The target is the t-SNARE coiled-coil homology domain-containing protein.

Target sequence: MLVGKGAVREMSNDIDKVIREIDQITQSKIDRVADKIDSELNSCGRELTNAASTLSQIKPLMDRLVAQVGQNAPDHVQILVTSIAQEVMSKVIAAGGNVDEVQKNIKDVDKLTDEIDNLTDEIDKLTNKIDEITDKYQK

Starting minibinder sequence: DKRFAKRIEEIRELMGDSEIGFAIVYNQEMSDDEFEEIEDLLEEILEILEDNDLDSDIIEELLDLVRN

Here is the predicted structure of the unmutated complex.
């Protein structure tokens, strides 16, 4: 036996200190980063929902505008307004596709936040098991 | 101890992917630019309608939507 009882207690105390430092880093830093990611995702999600709602309202109004111009305006105005309206709708479709893509990315990041929470729980469970083992040998 | 170091490294890889956060901010800025382009086109329509003394109520509603 290369170590006496005093050396075994000192080694066990050093292991406990490292375990507590890992717990503090895991709990405070990981949880804070996950909470910040969730807060940023919620803010971004609200803005994207508003953008999607605005984009969906443009087409019916543009259809009404083109119809009104078609009944009341000279031919050259009808041609100009219809041409610009088609460009507006092309950009609305492109923007809607970009909004949809970002909304999918937000869901993927939200899943990563859930995975971080699960990993944190596993680390806490392992830390508790190490504490149980250390307590057994100290007694 | 090797198991513990591996777990920490996996968490660091998940948390160190800051490109996800920057991609979200970048896509939001791209959406703001796209709404500005739509607003500019709607303002062209407004000028055409005003120059021809035509009803501009619908285009003004569209501008209110896009500016909000």
């Amino acid at each position: 036996m290369l170590v006496g009882k005093g050396a075994v207690r000192e080694m066990s105390n050093d292991i406990d200190k490292v375990i507590r430092e890992i717990d503090q880093i895991t709990q405070s830093k990981i949880d804070r980063v996950a909470d910040k990611i969730d807060s940023e995702l919620n803010s971004c999600g609200r803005e994207l929902t508003n953008a999607a709602s605005t984009l969906s309202q443009i087409k019916p109004l543009m259809d009404r505008l083109v119809a009104q111009v078609g009944q009341n305006a000279p031919d050259h105005v009808q041609i100009l307004v219809t041409s610009i309206a088609q460009e507006v709708m092309s950009k609305v479709i492109a923007a809607g596709g970009n909004v949809d893509e970002v909304q999918k990315n937000i869901k993927d990041v939200d899943k990563l936040t859930d995975e971080i929470d699960n990993l944190t729980d596993e680390i806490d469970k392992l830390t508790n098991k190490i504490d149980e083992i250390t307590d057994k040998y100290q007694k | 101890d090797k198991r513990f170091a591996k777990r920490i490294e996996e968490i660091r890889e998940l948390m160190g992917d800051s490109e996800i956060g920057f991609a979200i901010v970048y896509n939001q800025e791209m959406s703001d630019d796209e709404f500005e382009e739509i607003e500019d086109l709607l303002e062209e329509i407004l000028e055409i309608l005003e120059d021809n003394d035509l009803d501009s109520d619908i285009i003004e509603e569209l501008l209110d939507l896009v500016r909000n």

All structures and binding effects described here were predicted by computation rather than measured in a laboratory.

The first trial introduced p.Leu42Lys into the binder's second helix, and predicted affinity was far lower. Leu42 had rested against the target's Val88. The lysine variant could not be placed on the target reliably, so its contacts are unknown, but a charged group was probably costly beside this nonpolar surface. The starting design remained the baseline.

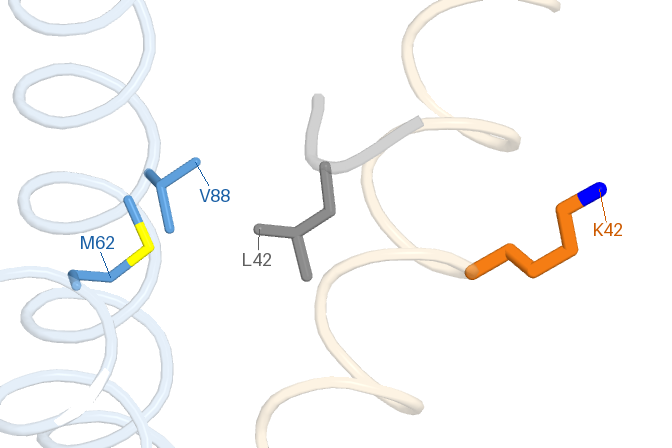
The p.Leu42Lys variant is laid onto the earlier pose near target Met62 and Val88, with the old side chain gray, the new one orange and target residues blue. These views use one predicted model apiece and draw its polar contacts as dashes; some don't hold up in repeat predictions, and the text doesn't count them.

With p.Ser31Ala, also in the second helix, predicted binding was essentially unchanged. Neither serine nor alanine made a consistent contact with the target, so removing the hydroxyl apparently neither broke nor added anything useful. The baseline kept its serine.

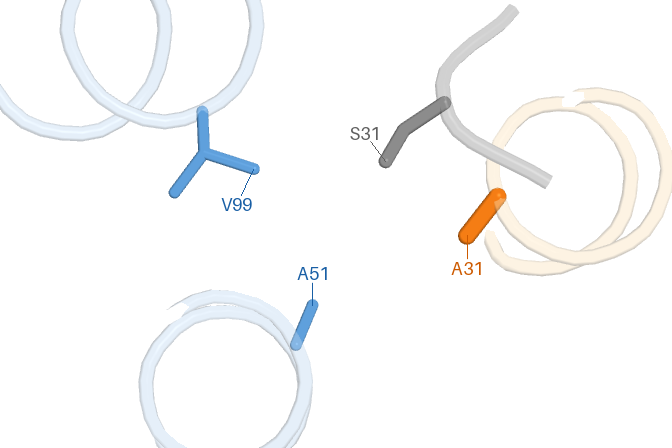
Binder mutation p.Ser31Ala is shown with target Ala51 and Val99.

Trial 3 made p.Leu62Ile in the third helix and left predicted affinity about where it was. Isoleucine sat against the target's Ile58, Leu61 and Met62, just as leucine had. This hydrophobic patch seemed to accept either branching pattern in a side chain of the same size. The mutation was not carried forward.

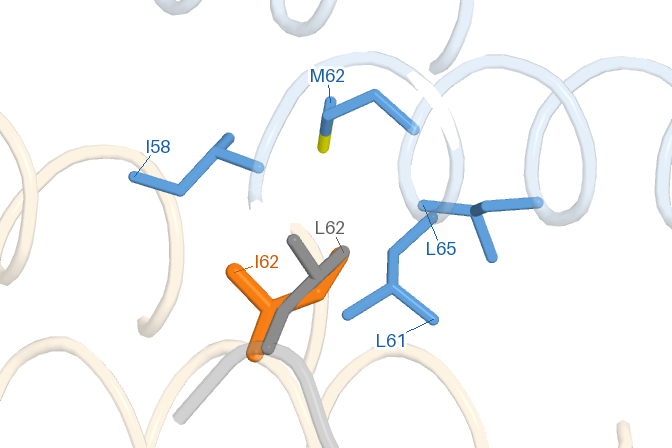
Binder mutation p.Leu62Ile is shown with target Ile58, Leu61, Met62 and Leu65.

One helical turn further along, p.Leu65Ile gave a comparable predicted binder. Both side chains lay against the target's Thr54 and Gln57, polar residues whose carbon atoms can still support nonpolar packing. The swap preserved that packing, and the baseline stood.

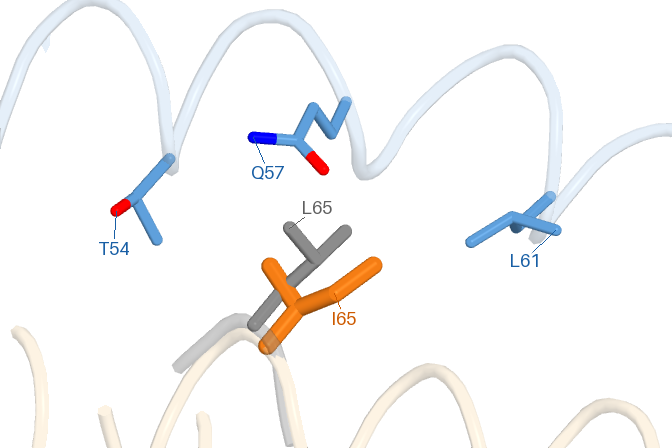
Binder mutation p.Leu65Ile is shown with target Thr54, Gln57 and Leu61.

Trial 5 tested p.Leu62Phe, which sharply reduced predicted binding. Leucine had fitted against the target's Ile58, Leu61 and Met62, whereas the phenylalanine variant had no dependable bound arrangement. Since isoleucine was tolerated here, the likely problem was the bulk and rigidity of the aromatic ring. Leu62 stayed.

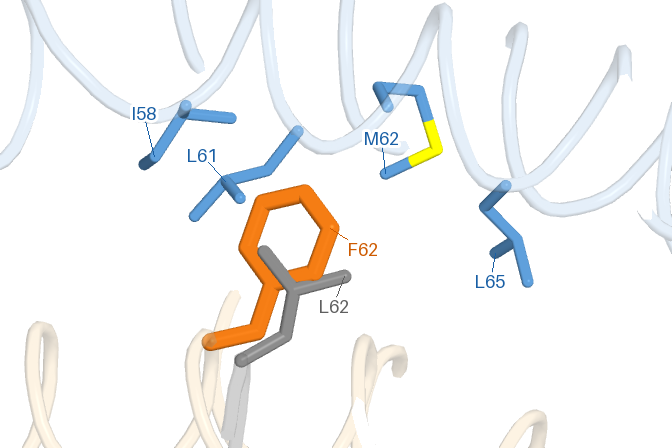
Binder mutation p.Leu62Phe is shown with target Ile58, Leu61, Met62 and Leu65.

In the first helix, p.Leu14Trp had little effect on predicted affinity. Leucine had touched the target's Ile116, and tryptophan met Leu112 instead. Binder Arg7 also lost its salt bridge to target Glu122, and binder Ile11 lost contact with target Leu119. The helix appeared able to settle differently at no net gain or cost, and the mutation was set aside.

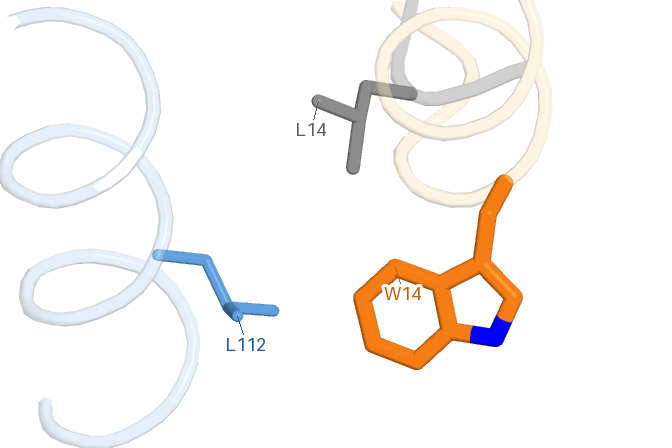
Binder mutation p.Leu14Trp is shown with target Leu112, the old binder laid onto the new pose.

Trial 7, p.Leu65Glu, produced a poorer predicted binder. Glutamate still reached the target's Gln57 but gave up the contact that leucine had made with Thr54. Binder Arg7 again lost its salt bridge to target Glu122, though that loss had been tolerated in the previous trial. Replacing a nonpolar tip with a carboxylate was the more plausible cause, and the baseline retained leucine.

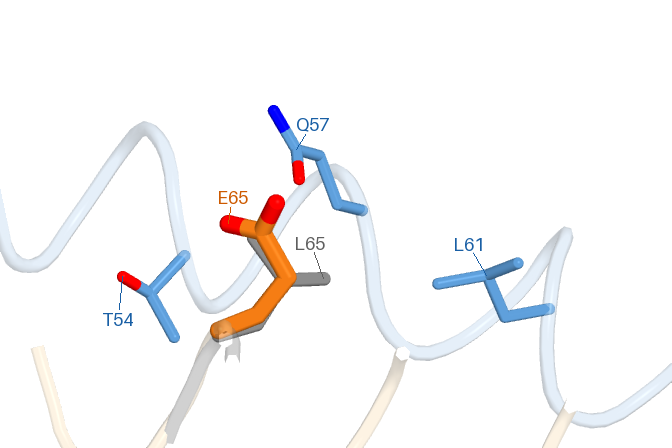
Binder mutation p.Leu65Glu is shown with target Thr54, Gln57 and Leu61.

Next came p.Glu34Asn in the second helix, and predicted affinity was higher. Like glutamate, asparagine lay against the target's Ala95 and hydrogen-bonded to Asn98. The gain in contacts came two turns away, where binder Asn27 now hydrogen-bonded to target Asn98 and touched Glu101, although binder Leu41 lost contact with target Lys91. A shorter, neutral side chain may have let this stretch of helix seat better while preserving the polar pairing. This variant became the baseline.

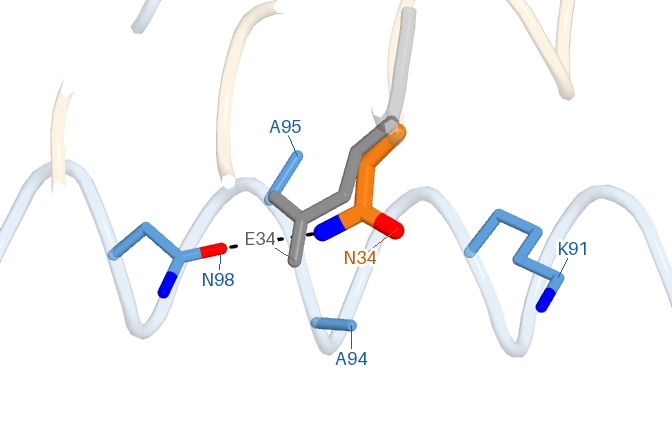
Binder mutation p.Glu34Asn is shown with target Lys91, Ala94, Ala95 and Asn98.

On that background, p.Leu65Ser greatly reduced predicted binding. Serine formed a hydrogen bond to the target's Gln57, but leucine's packing against Thr54 and Gln57 was gone. The hydrogen bonds from binder Asn27 and Asn34 to target Asn98 disappeared as well. Taken with the isoleucine and glutamate results, this suggested that position 65 needed nonpolar bulk, for which a hydrogen bond was a poor substitute. The mutation was dropped.

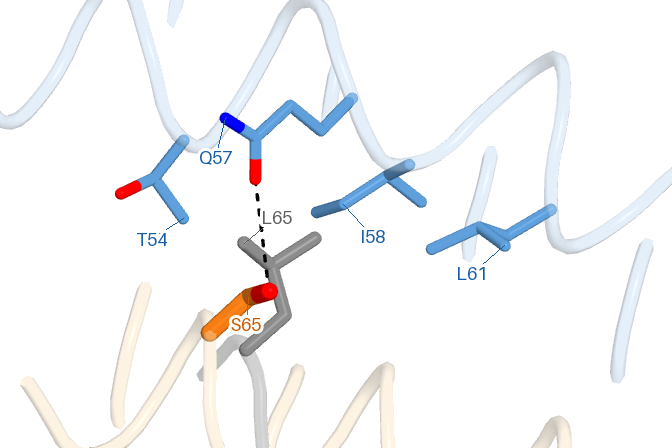
Binder mutation p.Leu65Ser is shown with target Thr54, Gln57, Ile58 and Leu61.

Trial 10 introduced p.Ser31Ile and improved predicted binding. Serine had only grazed the target's Ala95, Asn98 and Val99, while isoleucine settled against Asn98 and Val99. Alanine had made no difference on the earlier baseline, so the benefit probably required a nonpolar side chain long enough to span the gap.

The binder's first helix also changed partners: Arg7 gained a salt bridge to target Glu40, and Met15 left target Val33 and Ile116. Binder Phe4, just before that helix, met target Glu47 and Leu48. These shifts may have contributed too. Ile31 joined Asn34 in the baseline.

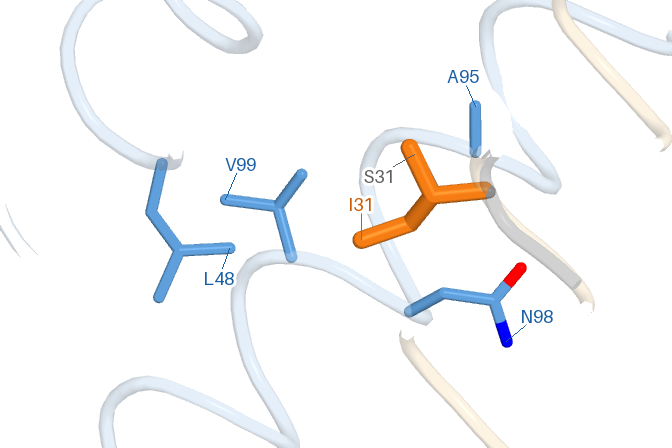
Binder mutation p.Ser31Ile is shown with target Leu48, Ala95, Asn98 and Val99.

The charge reversal p.Glu10Lys, in the first helix, left predicted affinity much the same. Glutamate had sat close to the like-charged target Glu40, and lysine turned that encounter into a salt bridge. The contacts did not explain the lack of benefit, although water and salt often screen exposed charge pairs. The baseline kept Glu10.

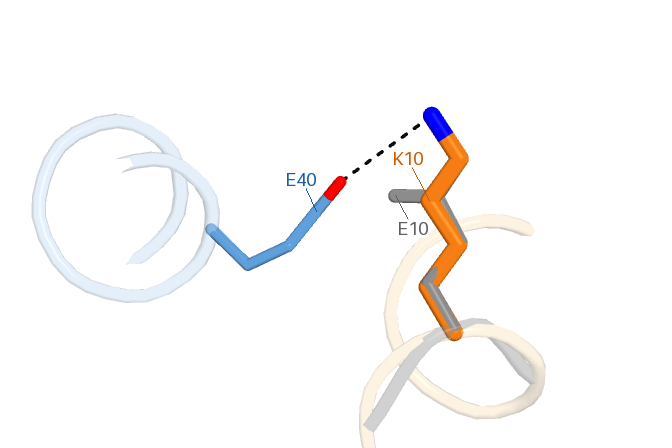
Binder mutation p.Glu10Lys is shown with target Glu40.

After p.Val66Phe, near the end of the third helix, predicted binding was again about unchanged. Phenylalanine packed against the target's Thr54 and Ile58, which valine had only brushed. Among other shifts, binder Phe4 lost target Glu47 and Leu48, and binder Arg7 lost its salt bridge to target Glu40. Local gains may have been offset by distant losses, and valine was retained.

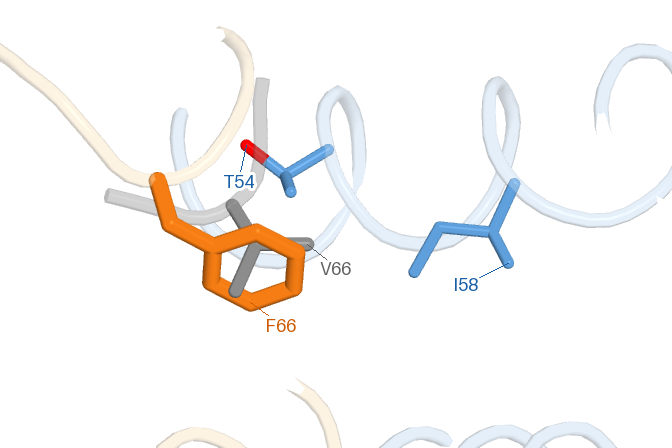
Binder mutation p.Val66Phe is shown with target Thr54 and Ile58.

Trial 13 placed p.Leu54Ile in the loop between the second and third helices, with no appreciable change in predicted affinity. Leucine had touched the target's Asn72 and Ala73, and isoleucine kept only Ala73. Meanwhile, binder Ser56 replaced Asp55 as the hydrogen-bond partner of target Gln68. The loop seemed to have roughly equivalent ways of lying on the target, and the baseline stood.

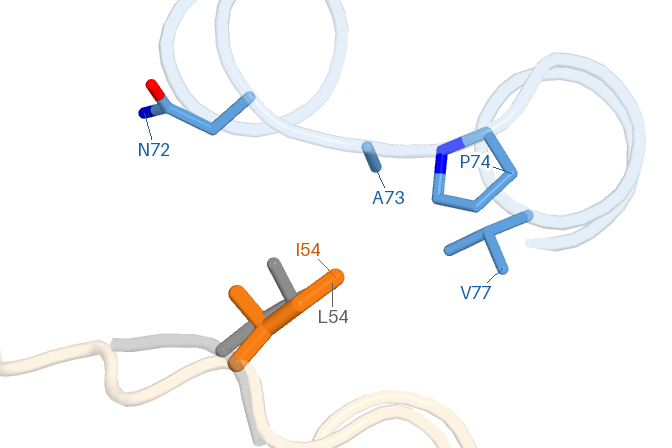
Binder mutation p.Leu54Ile is shown with target Asn72, Ala73, Pro74 and Val77.

In the second helix, p.Gln28Leu yielded a better predicted binder. Glutamine had contacted the target's Val102, whereas leucine reached both Val102 and Cys44, bridging two target helices. A hydrocarbon side chain probably suited this nonpolar site better than an amide, which must shed water to be buried. Binder Phe4, Arg7 and Leu14 also gained contacts with target Ala51, Glu47 and Glu40, respectively, while binder Ile24 lost target Val102. Leu28 was added to the baseline.

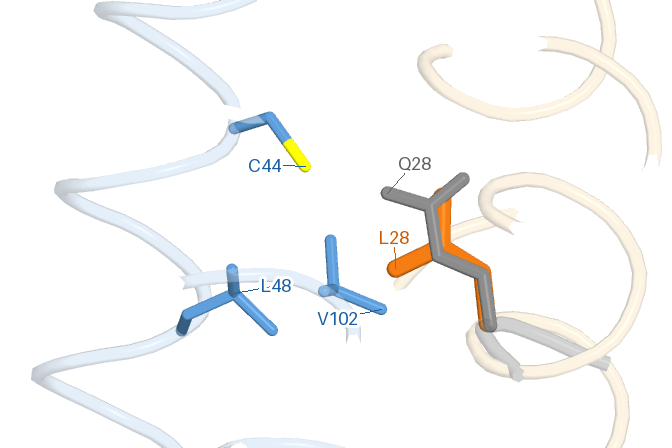
Binder mutation p.Gln28Leu is shown with target Cys44, Leu48 and Val102.

Trial 15 tested p.Glu10Tyr, and predicted binding stayed about level. Tyrosine lay against the target's Glu40 without glutamate's charge repulsion, while binder Arg7 lost packing against target Ser43 and Glu47. With acidic, basic and aromatic residues faring alike, position 10 appeared to contribute little. The mutation was not kept.

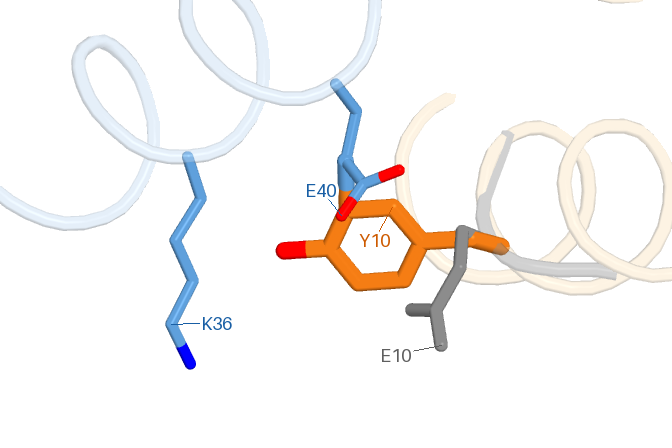
Binder mutation p.Glu10Tyr is shown with target Lys36 and Glu40.

With p.Ile59His in the third helix, predicted affinity was similar to the baseline's. Both residues made only glancing contact with the target's Leu65, which likely explains why such different chemistry was tolerated. The hydrogen bond to target Gln68 again passed from binder Asp55 to Ser56. Ile59 remained.

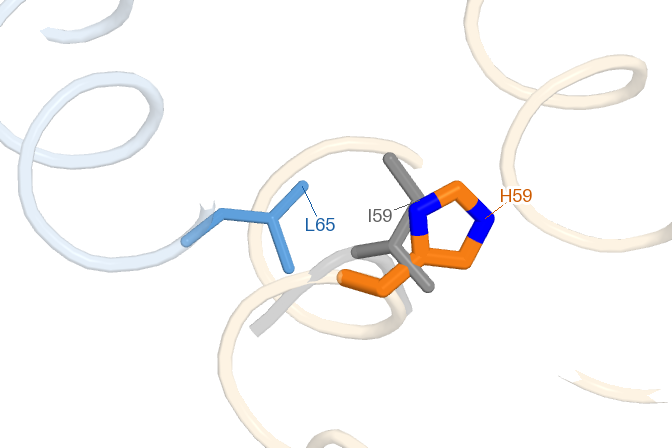
Binder mutation p.Ile59His is shown with target Leu65.

The best design overall came from trial 14 and combined p.Gln28Leu, p.Ser31Ile and p.Glu34Asn. Its predicted affinity was far higher than that of the starting design, and its interface was modelled with confidence.

Final sequence: DKRFAKRIEEIRELMGDSEIGFAIVYNLEMIDDNFEEIEDLLEEILEILEDNDLDSDIIEELLDLVRN

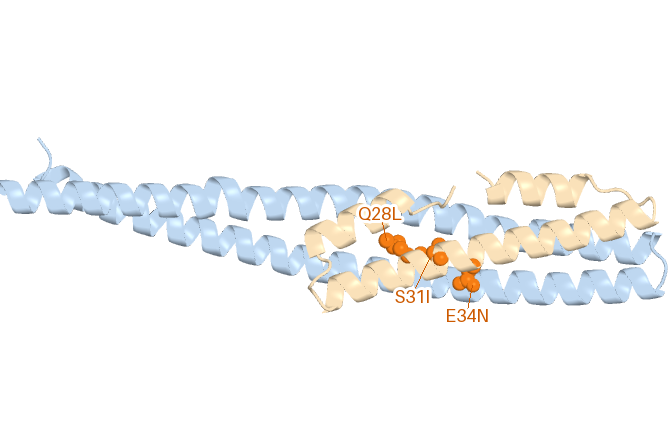
The whole final complex is shown with the target pale blue, the binder pale orange and the side chains that differ from the start as orange spheres.

The predictions favored a largely nonpolar face on the binder's second helix, supported by neutral hydrogen-bonding groups. That meant leucine at 28 against target Cys44 and Val102, isoleucine at 31 against target Asn98 and Val99, and asparagine at 34 pairing with target Asn98 alongside binder Asn27. Binder Phe35, Ile38, Leu41, Ile45 and Ile48 extended this face, and binder Arg7 and Glu37 formed salt bridges, though none of these was tested by mutation.

On the third helix, the predictions favored leucine or isoleucine at 62, against target Ile58, Leu61 and Met62, and at 65, against target Thr54 and Gln57. The substitutions tried at binder positions 10, 14, 54, 59 and 66 made little difference. The choices to avoid, for predicted binding, were lysine in place of Leu42, a bulky aromatic ring at 62, and an acidic or small polar side chain at 65.